Mutating a helical minibinder against LptE

The target is the LPS-assembly lipoprotein LptE from Aeromonadales: MLTRIKAIMLLSLTLVLAGCGFQLRSGDNLPPELQRLVLSGDDKTQFYRLVSARLLRAGVVLVDNDGDTPVLTIAPLGQANTTASINPRGDTLEYAMRFGTRFTLDMPDEPRQVFNVAFNRSFLDKSAQALASSREQQQLREQMEQEAAEQILRQLSRLSF

The starting binder is an 81-residue miniprotein: SPLRPMYAFLRAQAQVLVAMRAAYRAMLARGPGSEAARRAIEANLRLVEKLIVALWKDMRKVRKAMREEREREERGGHHHQ

Computed backbone of the complex, before any changes:
Amino acid sequence: MLTRIKAIMLLSLTLVLAGCGFQLRSGDNLPPELQRLVLSGDDKTQFYRLVSARLLRAGVVLVDNDGDTPVLTIAPLGQANTTASINPRGDTLEYAMRFGTRFTLDMPDEPRQVFNVAFNRSFLDKSAQALASSREQQQLREQMEQEAAEQILRQLSRLSF
Amino acid sequence: SPLRPMYAFLRAQAQVLVAMRAAYRAMLARGPGSEAARRAIEANLRLVEKLIVALWKDMRKVRKAMREEREREERGGHHHQ
């Protein structure tokens, strides 16, 4: 009975609002199942704040854990440097860096889902030598954290339920 | 099984309500033209949010029922083979 009343109200509201016109902002819509989340992680880190900000911009409501809300758990972005090599002309340092993190989604009453973000960056000229500076390393890390946060949201947006 | 069409229907309604929520939030961010318009948009937004929560609860129940149905079929299929 209550569910049927809710369905009737939903149909009536939908008919009224169909006349208002939908202005769609594509590319950042999360599934309806993920429009209210608990974000778990080290909330003192910049990466946590970047993911939180992107979720809020996507319209997600972030709440405290109540046992009934999906829990998104994120870990810090990891970094591993691959040995650099000199290009065949001997005047350009090539430097490869690998970034990665793991995140999990716990839907209520369902098994945990585990996801990974991983990507590489290469630097093919004297710009790679700037990475010896602590300030330039911090700027690169911030850029890579923004990329990882974007990839987390992109993976969430593609989930099927 | 009737559960999958039921879930798809609930999900479609939730998608419409999420789109309405985004539209009302955008109207408020741009600034309504009057205080009466602001109050009406805010009232509708509160209602949409309540309906979304109700749909999430129903969707979770249907997902649970679909898992339980699959588990019963796997046990029954095992015994028949």

The site lies in target loops and comprises P31, P32, E33, Q35, R36, G59, V61, D68, P70, M107 through E110, and F161. Binder helix 1 runs past target P32, E33 and Q35, while helix 2 also reaches R36 and the acidic D68 and E110. All structures and binding outcomes here come from computer prediction, not measurement. Each design mutates the parent sequence, the best one so far.

Design 1. Q: What follows from A to M at position 14, in helix 1? A: Predicted binding is improved. Alanine touches only target P32, whereas methionine also reaches Q35. The longer nonpolar chain probably covers more of this loop, outweighing the loss of hydrogen bonds from binder R25 and W56 to target G59 and P32. M14 joins the parent sequence.

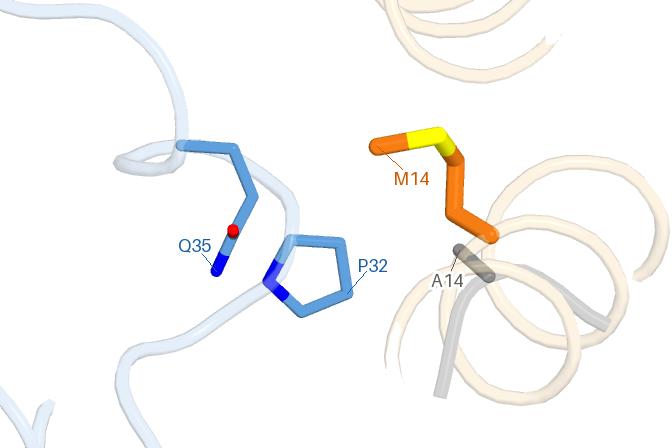
A to M at position 14 beside target P32 and Q35, with the old side chain gray, the new one orange and target residues blue. Here and below, any dashes link polar atoms that lie close in one sampled model; a bond that most other predictions lack is treated as absent in the text.

Design 2. Q: How does the binder fare with L to M at position 17 and R to Y at position 60, one in each helix? A: Predicted binding is essentially unchanged. Position 17 loses its contact with target I8. Tyrosine at 60 trades arginine's hydrogen bond to the target D68 backbone for one to the E33 backbone, keeps P108, and lies against E33, P70 and M107. Gains and losses may cancel, and neither mutation is kept.

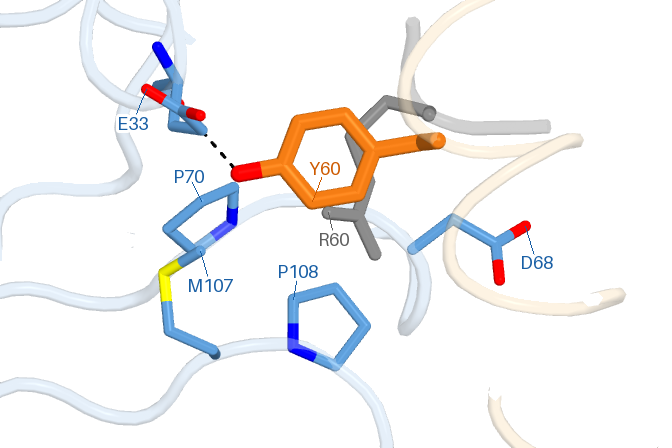
R to Y at position 60, with target E33, D68, P70, M107 and P108.

Design 3. Q: What about M to Y at position 59, in helix 2? A: Predicted binding is greatly reduced. Methionine rests against target P32 and E33, but with tyrosine the binder has no reliable placement. A flexible nonpolar chain may fit this spot in a way that a rigid, hydroxyl-bearing ring cannot. M59 stays.

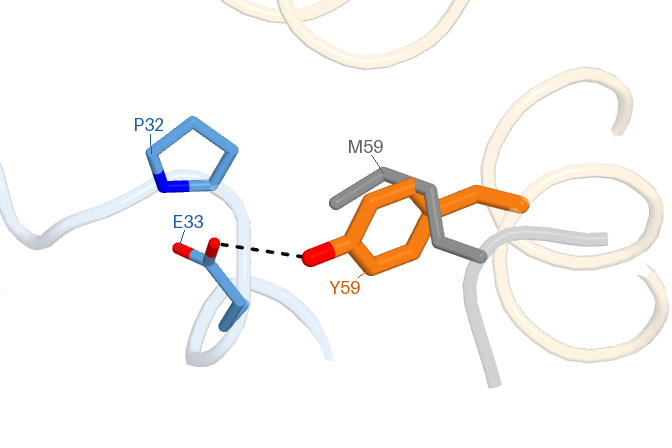
M to Y at position 59, with target P32 and E33.

Design 4. Q: What comes of V to I at position 18, in helix 1, with W to F at position 56, in helix 2? A: The pair improves predicted binding. Isoleucine keeps valine's contact with target Q35 and adds P32. Phenylalanine gives up tryptophan's hydrogen bond to the target E33 backbone and its contact with T69, but keeps R36 and P70 and settles against E33 and Q35. Closer nonpolar fit is a plausible reason, though neither mutation can be credited alone. Both enter the parent sequence, alongside M14.

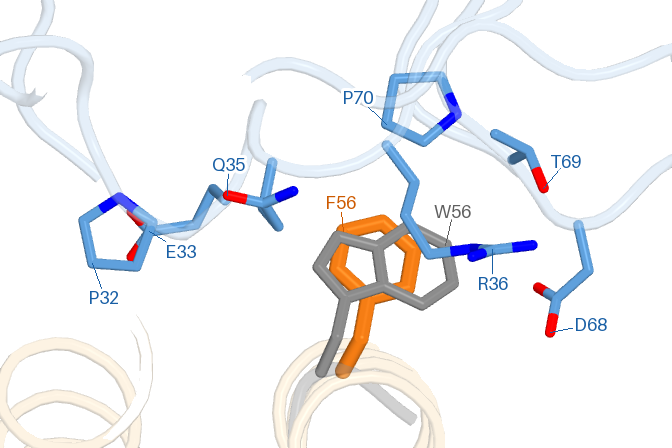
W to F at position 56, with target P32, E33, Q35, R36 and P70 among the residues drawn.

Design 5. Q: What is the effect of L to I at position 47, in helix 2? A: It leaves predicted binding about the same. Leucine has no persistent target contact, and isoleucine only grazes target L11. Exchanging similar side chains away from the site probably matters little, and the parent sequence stands.

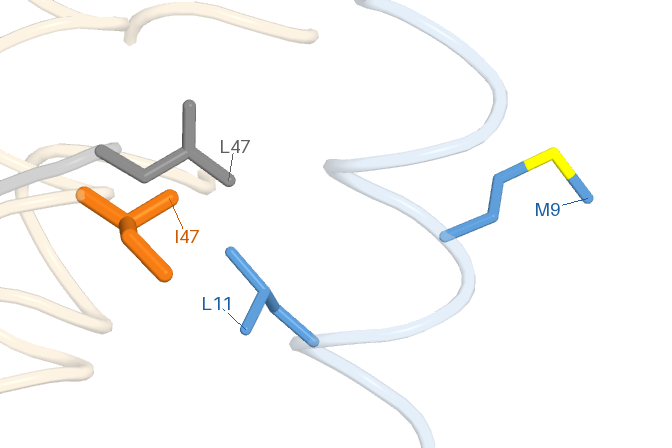
L to I at position 47, with target M9 and L11.

Design 6. Q: And Q to S at position 13, in helix 1? A: Predicted binding is effectively unchanged. Neither polar side chain holds a contact with the target. Elsewhere, binder V53 meets target R36 and binder R60 loses its salt bridge to target D68, with no evident net effect. Q13 remains.

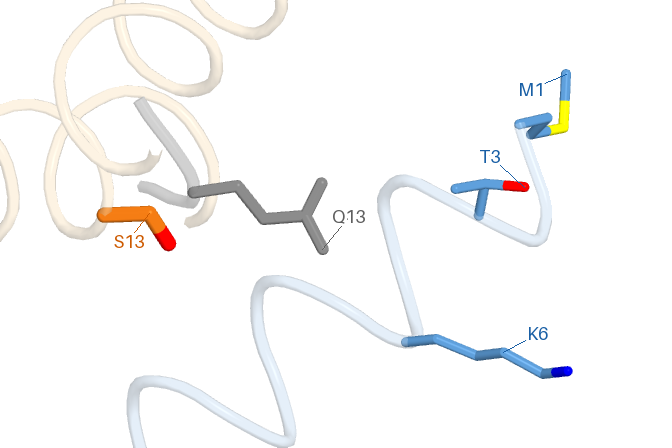
Q to S at position 13, with target M1, T3 and K6.

Design 7. Q: What happens with I to L at position 18 and R to M at position 21, both in helix 1? A: Predicted binding is sharply reduced. Leucine still meets target P32 and Q35. Methionine, however, cannot make arginine's hydrogen bonds to target Q35 and the G59 backbone, and merely brushes V61. The binder shifts, parting its M14 from target Q35 and its F56 from target P70. Losing a polar anchor is the likelier cause, but leucine's shape could contribute. Both mutations are dropped.

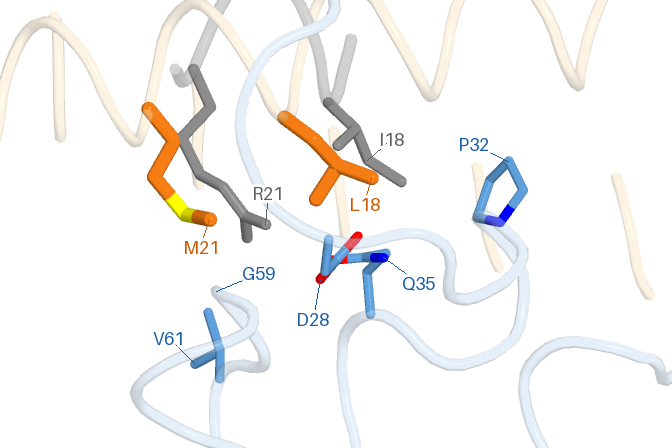
I to L at position 18 and R to M at position 21, with target D28, P32, Q35, G59 and V61.

Design 8. Q: Where do E to K at position 35 and F to V at position 56, both in helix 2, lead? A: They reduce predicted binding. Binder position 35 makes no lasting contact with either charge. Phenylalanine spans target E33, Q35, R36 and P70, while valine retains only R36. Binder R60 also loses its salt bridge to target D68 and, despite new hydrogen bonds, sits near the like charge of target R36. The lost ring is the natural suspect, though this pair cannot establish that. The parent sequence is retained.

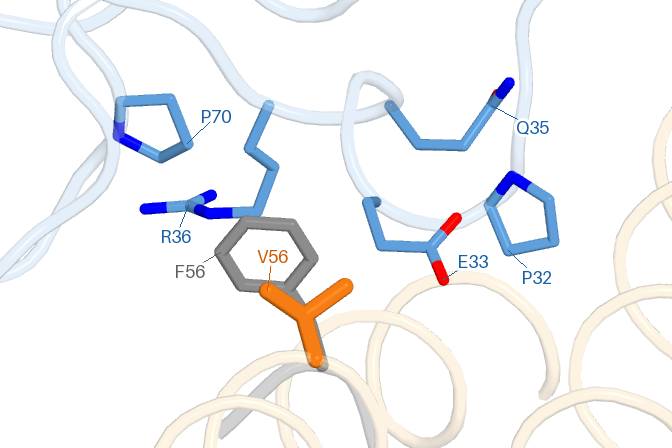
F to V at position 56, with target P32, E33, Q35, R36 and P70.

Design 9. Q: What does F to V at position 56 do by itself? A: Predicted binding is reduced. Valine makes only glancing contact with target P32, Q35 and R36, and leaves E33 and P70. This mutation therefore suffices for a loss without K35, presumably because valine is too short to fill the ring's space. F56 stays.

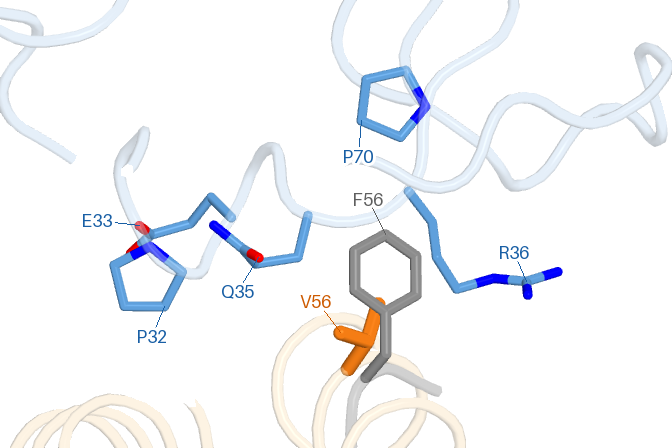
F to V at position 56, the sole mutation, with target P32, E33, Q35, R36 and P70.

Design 10. Q: How does Y to V at position 7, early in helix 1, turn out? A: The result is reduced predicted binding. Tyrosine lies against target E33 and hydrogen-bonds to it, while valine, short and without a hydroxyl, makes no sustained contact. Binder R63 switches its salt bridge from target E110 to E33, which apparently does not compensate. Y7 is kept.

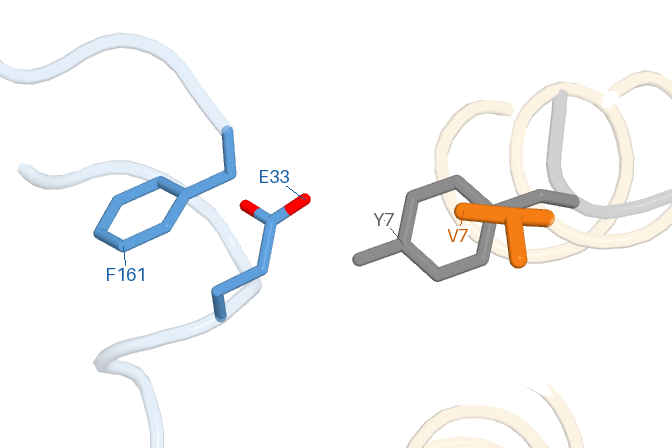
Y to V at position 7, with target E33 and F161.

Design 11. Q: What of F to M at position 56 with M to R at position 59, about a turn apart on helix 2? A: Predicted binding is reduced by a wide margin. The parent residues together cover target P32, E33, Q35, R36 and P70, but the mutant finds no dependable binding position. Removing the ring while adding a charge beside a proline may disrupt this close fit, although the effects cannot be separated. Neither mutation is adopted.

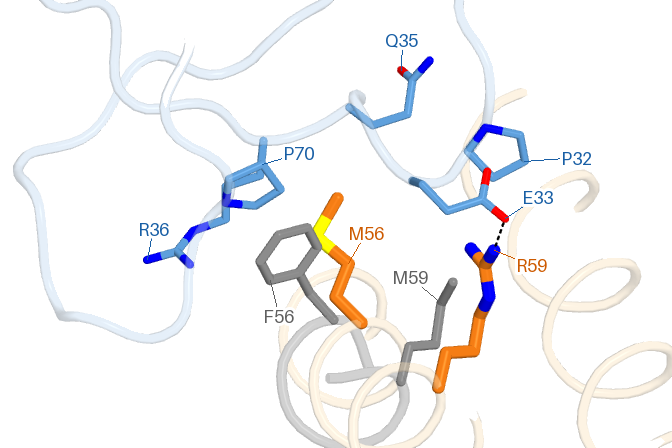
F to M at position 56 and M to R at position 59, with target P32, E33, Q35, R36 and P70.

Design 12. Q: What results from M to L at position 14? A: Predicted binding is reduced. Like the original alanine, leucine touches target P32 but misses Q35. Binder F56 also loses target P70, and new contacts with target F161 and D109 do not seem to make up the difference. Methionine's unbranched reach appears to matter beyond greasiness alone, and it stays.

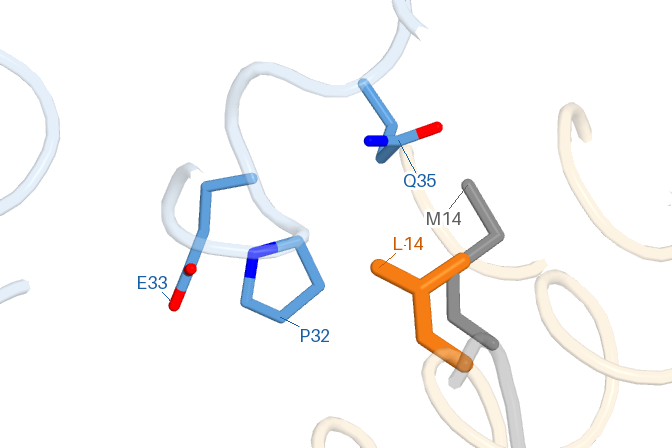
M to L at position 14, with target P32, E33 and Q35.

Design 13. Q: What do R to K at position 63 and R to N at position 67, late in helix 2, bring? A: Predicted binding is roughly unchanged. Both arginines' salt bridges go, to target E110 and D109 respectively. Lysine only skims target E110 and F161, while asparagine hydrogen-bonds to E110 and binder K64 meets target D109. These charge pairs may contribute little because water competes for them. The parent sequence continues.

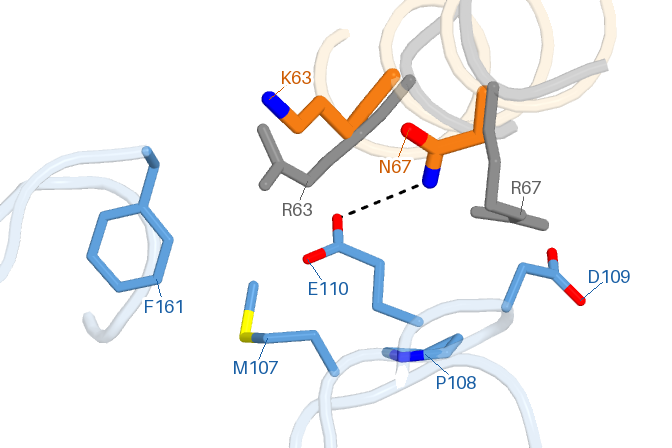
R to K at position 63 and R to N at position 67, with target M107, P108, D109, E110 and F161.

Design 14. Q: How do F to L at position 56 and R to N at position 63 fare together? A: Predicted binding is strongly reduced. Of the ring's partners, leucine keeps only target R36. Asparagine replaces the salt bridge to target E110 with a hydrogen bond and loses F161, and binder R60 loses its bridge to target D68. The valine result points toward the missing ring, but losing the charge at 63 may add to the cost. Both are set aside.

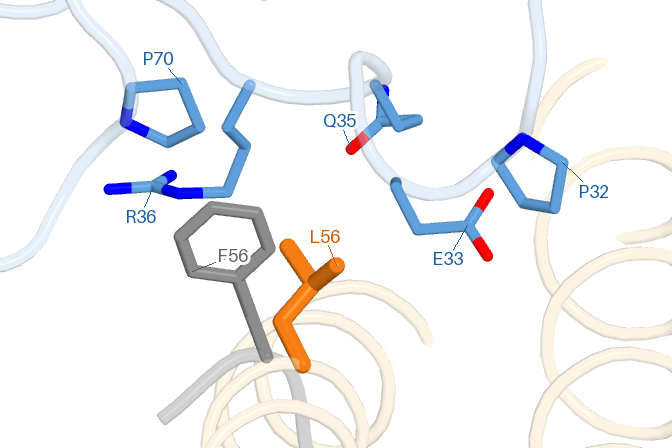
F to L at position 56, with target P32, E33, Q35, R36 and P70.

Design 15. Q: What follows from M to Q at position 20 and R to E at position 60, one in each helix? A: Predicted binding is reduced. Position 20 goes from no stable contact to faint ones with target L11, S12 and L15. Glutamate at 60 loses arginine's salt bridge to target D68 and hydrogen bond to the P108 backbone, and only skirts that region. Since design 2 tolerates tyrosine here, repulsion from D68 is a likelier explanation than loss of arginine itself, though Q20 may contribute. Neither is kept.

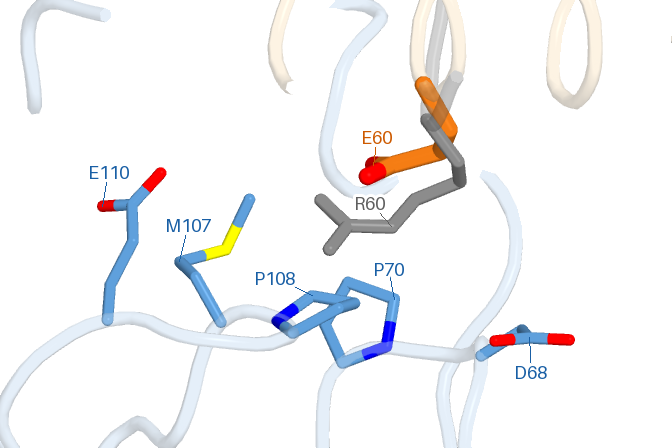
R to E at position 60, with target D68, P70, M107, P108 and E110.

The best overall is design 4, carrying A to M at position 14, V to I at position 18 and W to F at position 56. Its modelled interface is confident, and its predicted binding is greatly improved over the start.

Its sequence is: SPLRPMYAFLRAQMQVLIAMRAAYRAMLARGPGSEAARRAIEANLRLVEKLIVALFKDMRKVRKAMREEREREERGGHHHQ

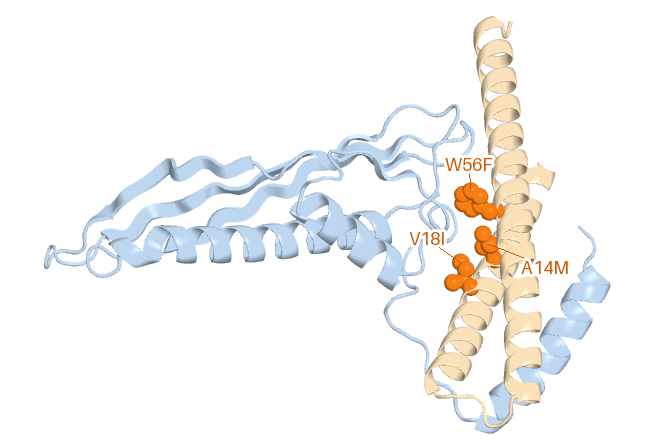
The final complex, with the target pale blue, the binder pale orange and side chains that differ from the start as orange spheres.

What, then, does this target want? The predictions favor well-fitted nonpolar side chains around target P32, E33 and Q35: a long methionine at binder position 14, a flexible methionine at 59, and the pairing of isoleucine at 18 with phenylalanine at 56, whose ring extends to target R36 and P70. They also favor polar anchors, with binder Y7 bonding to target E33 and, less certainly, binder R21 bonding to target Q35 and G59. Binder positions 13 and 47 tolerate the conservative mutations tried, and the arginines at 60, 63 and 67 appear replaceable in some combinations. The predictions argue against shorter side chains at 7 and 14, valine at 56 and tyrosine at 59. On evidence from paired mutations only, they also discourage other nonaromatic residues at 56, arginine at 59, methionine at 21 and a negative charge at 60.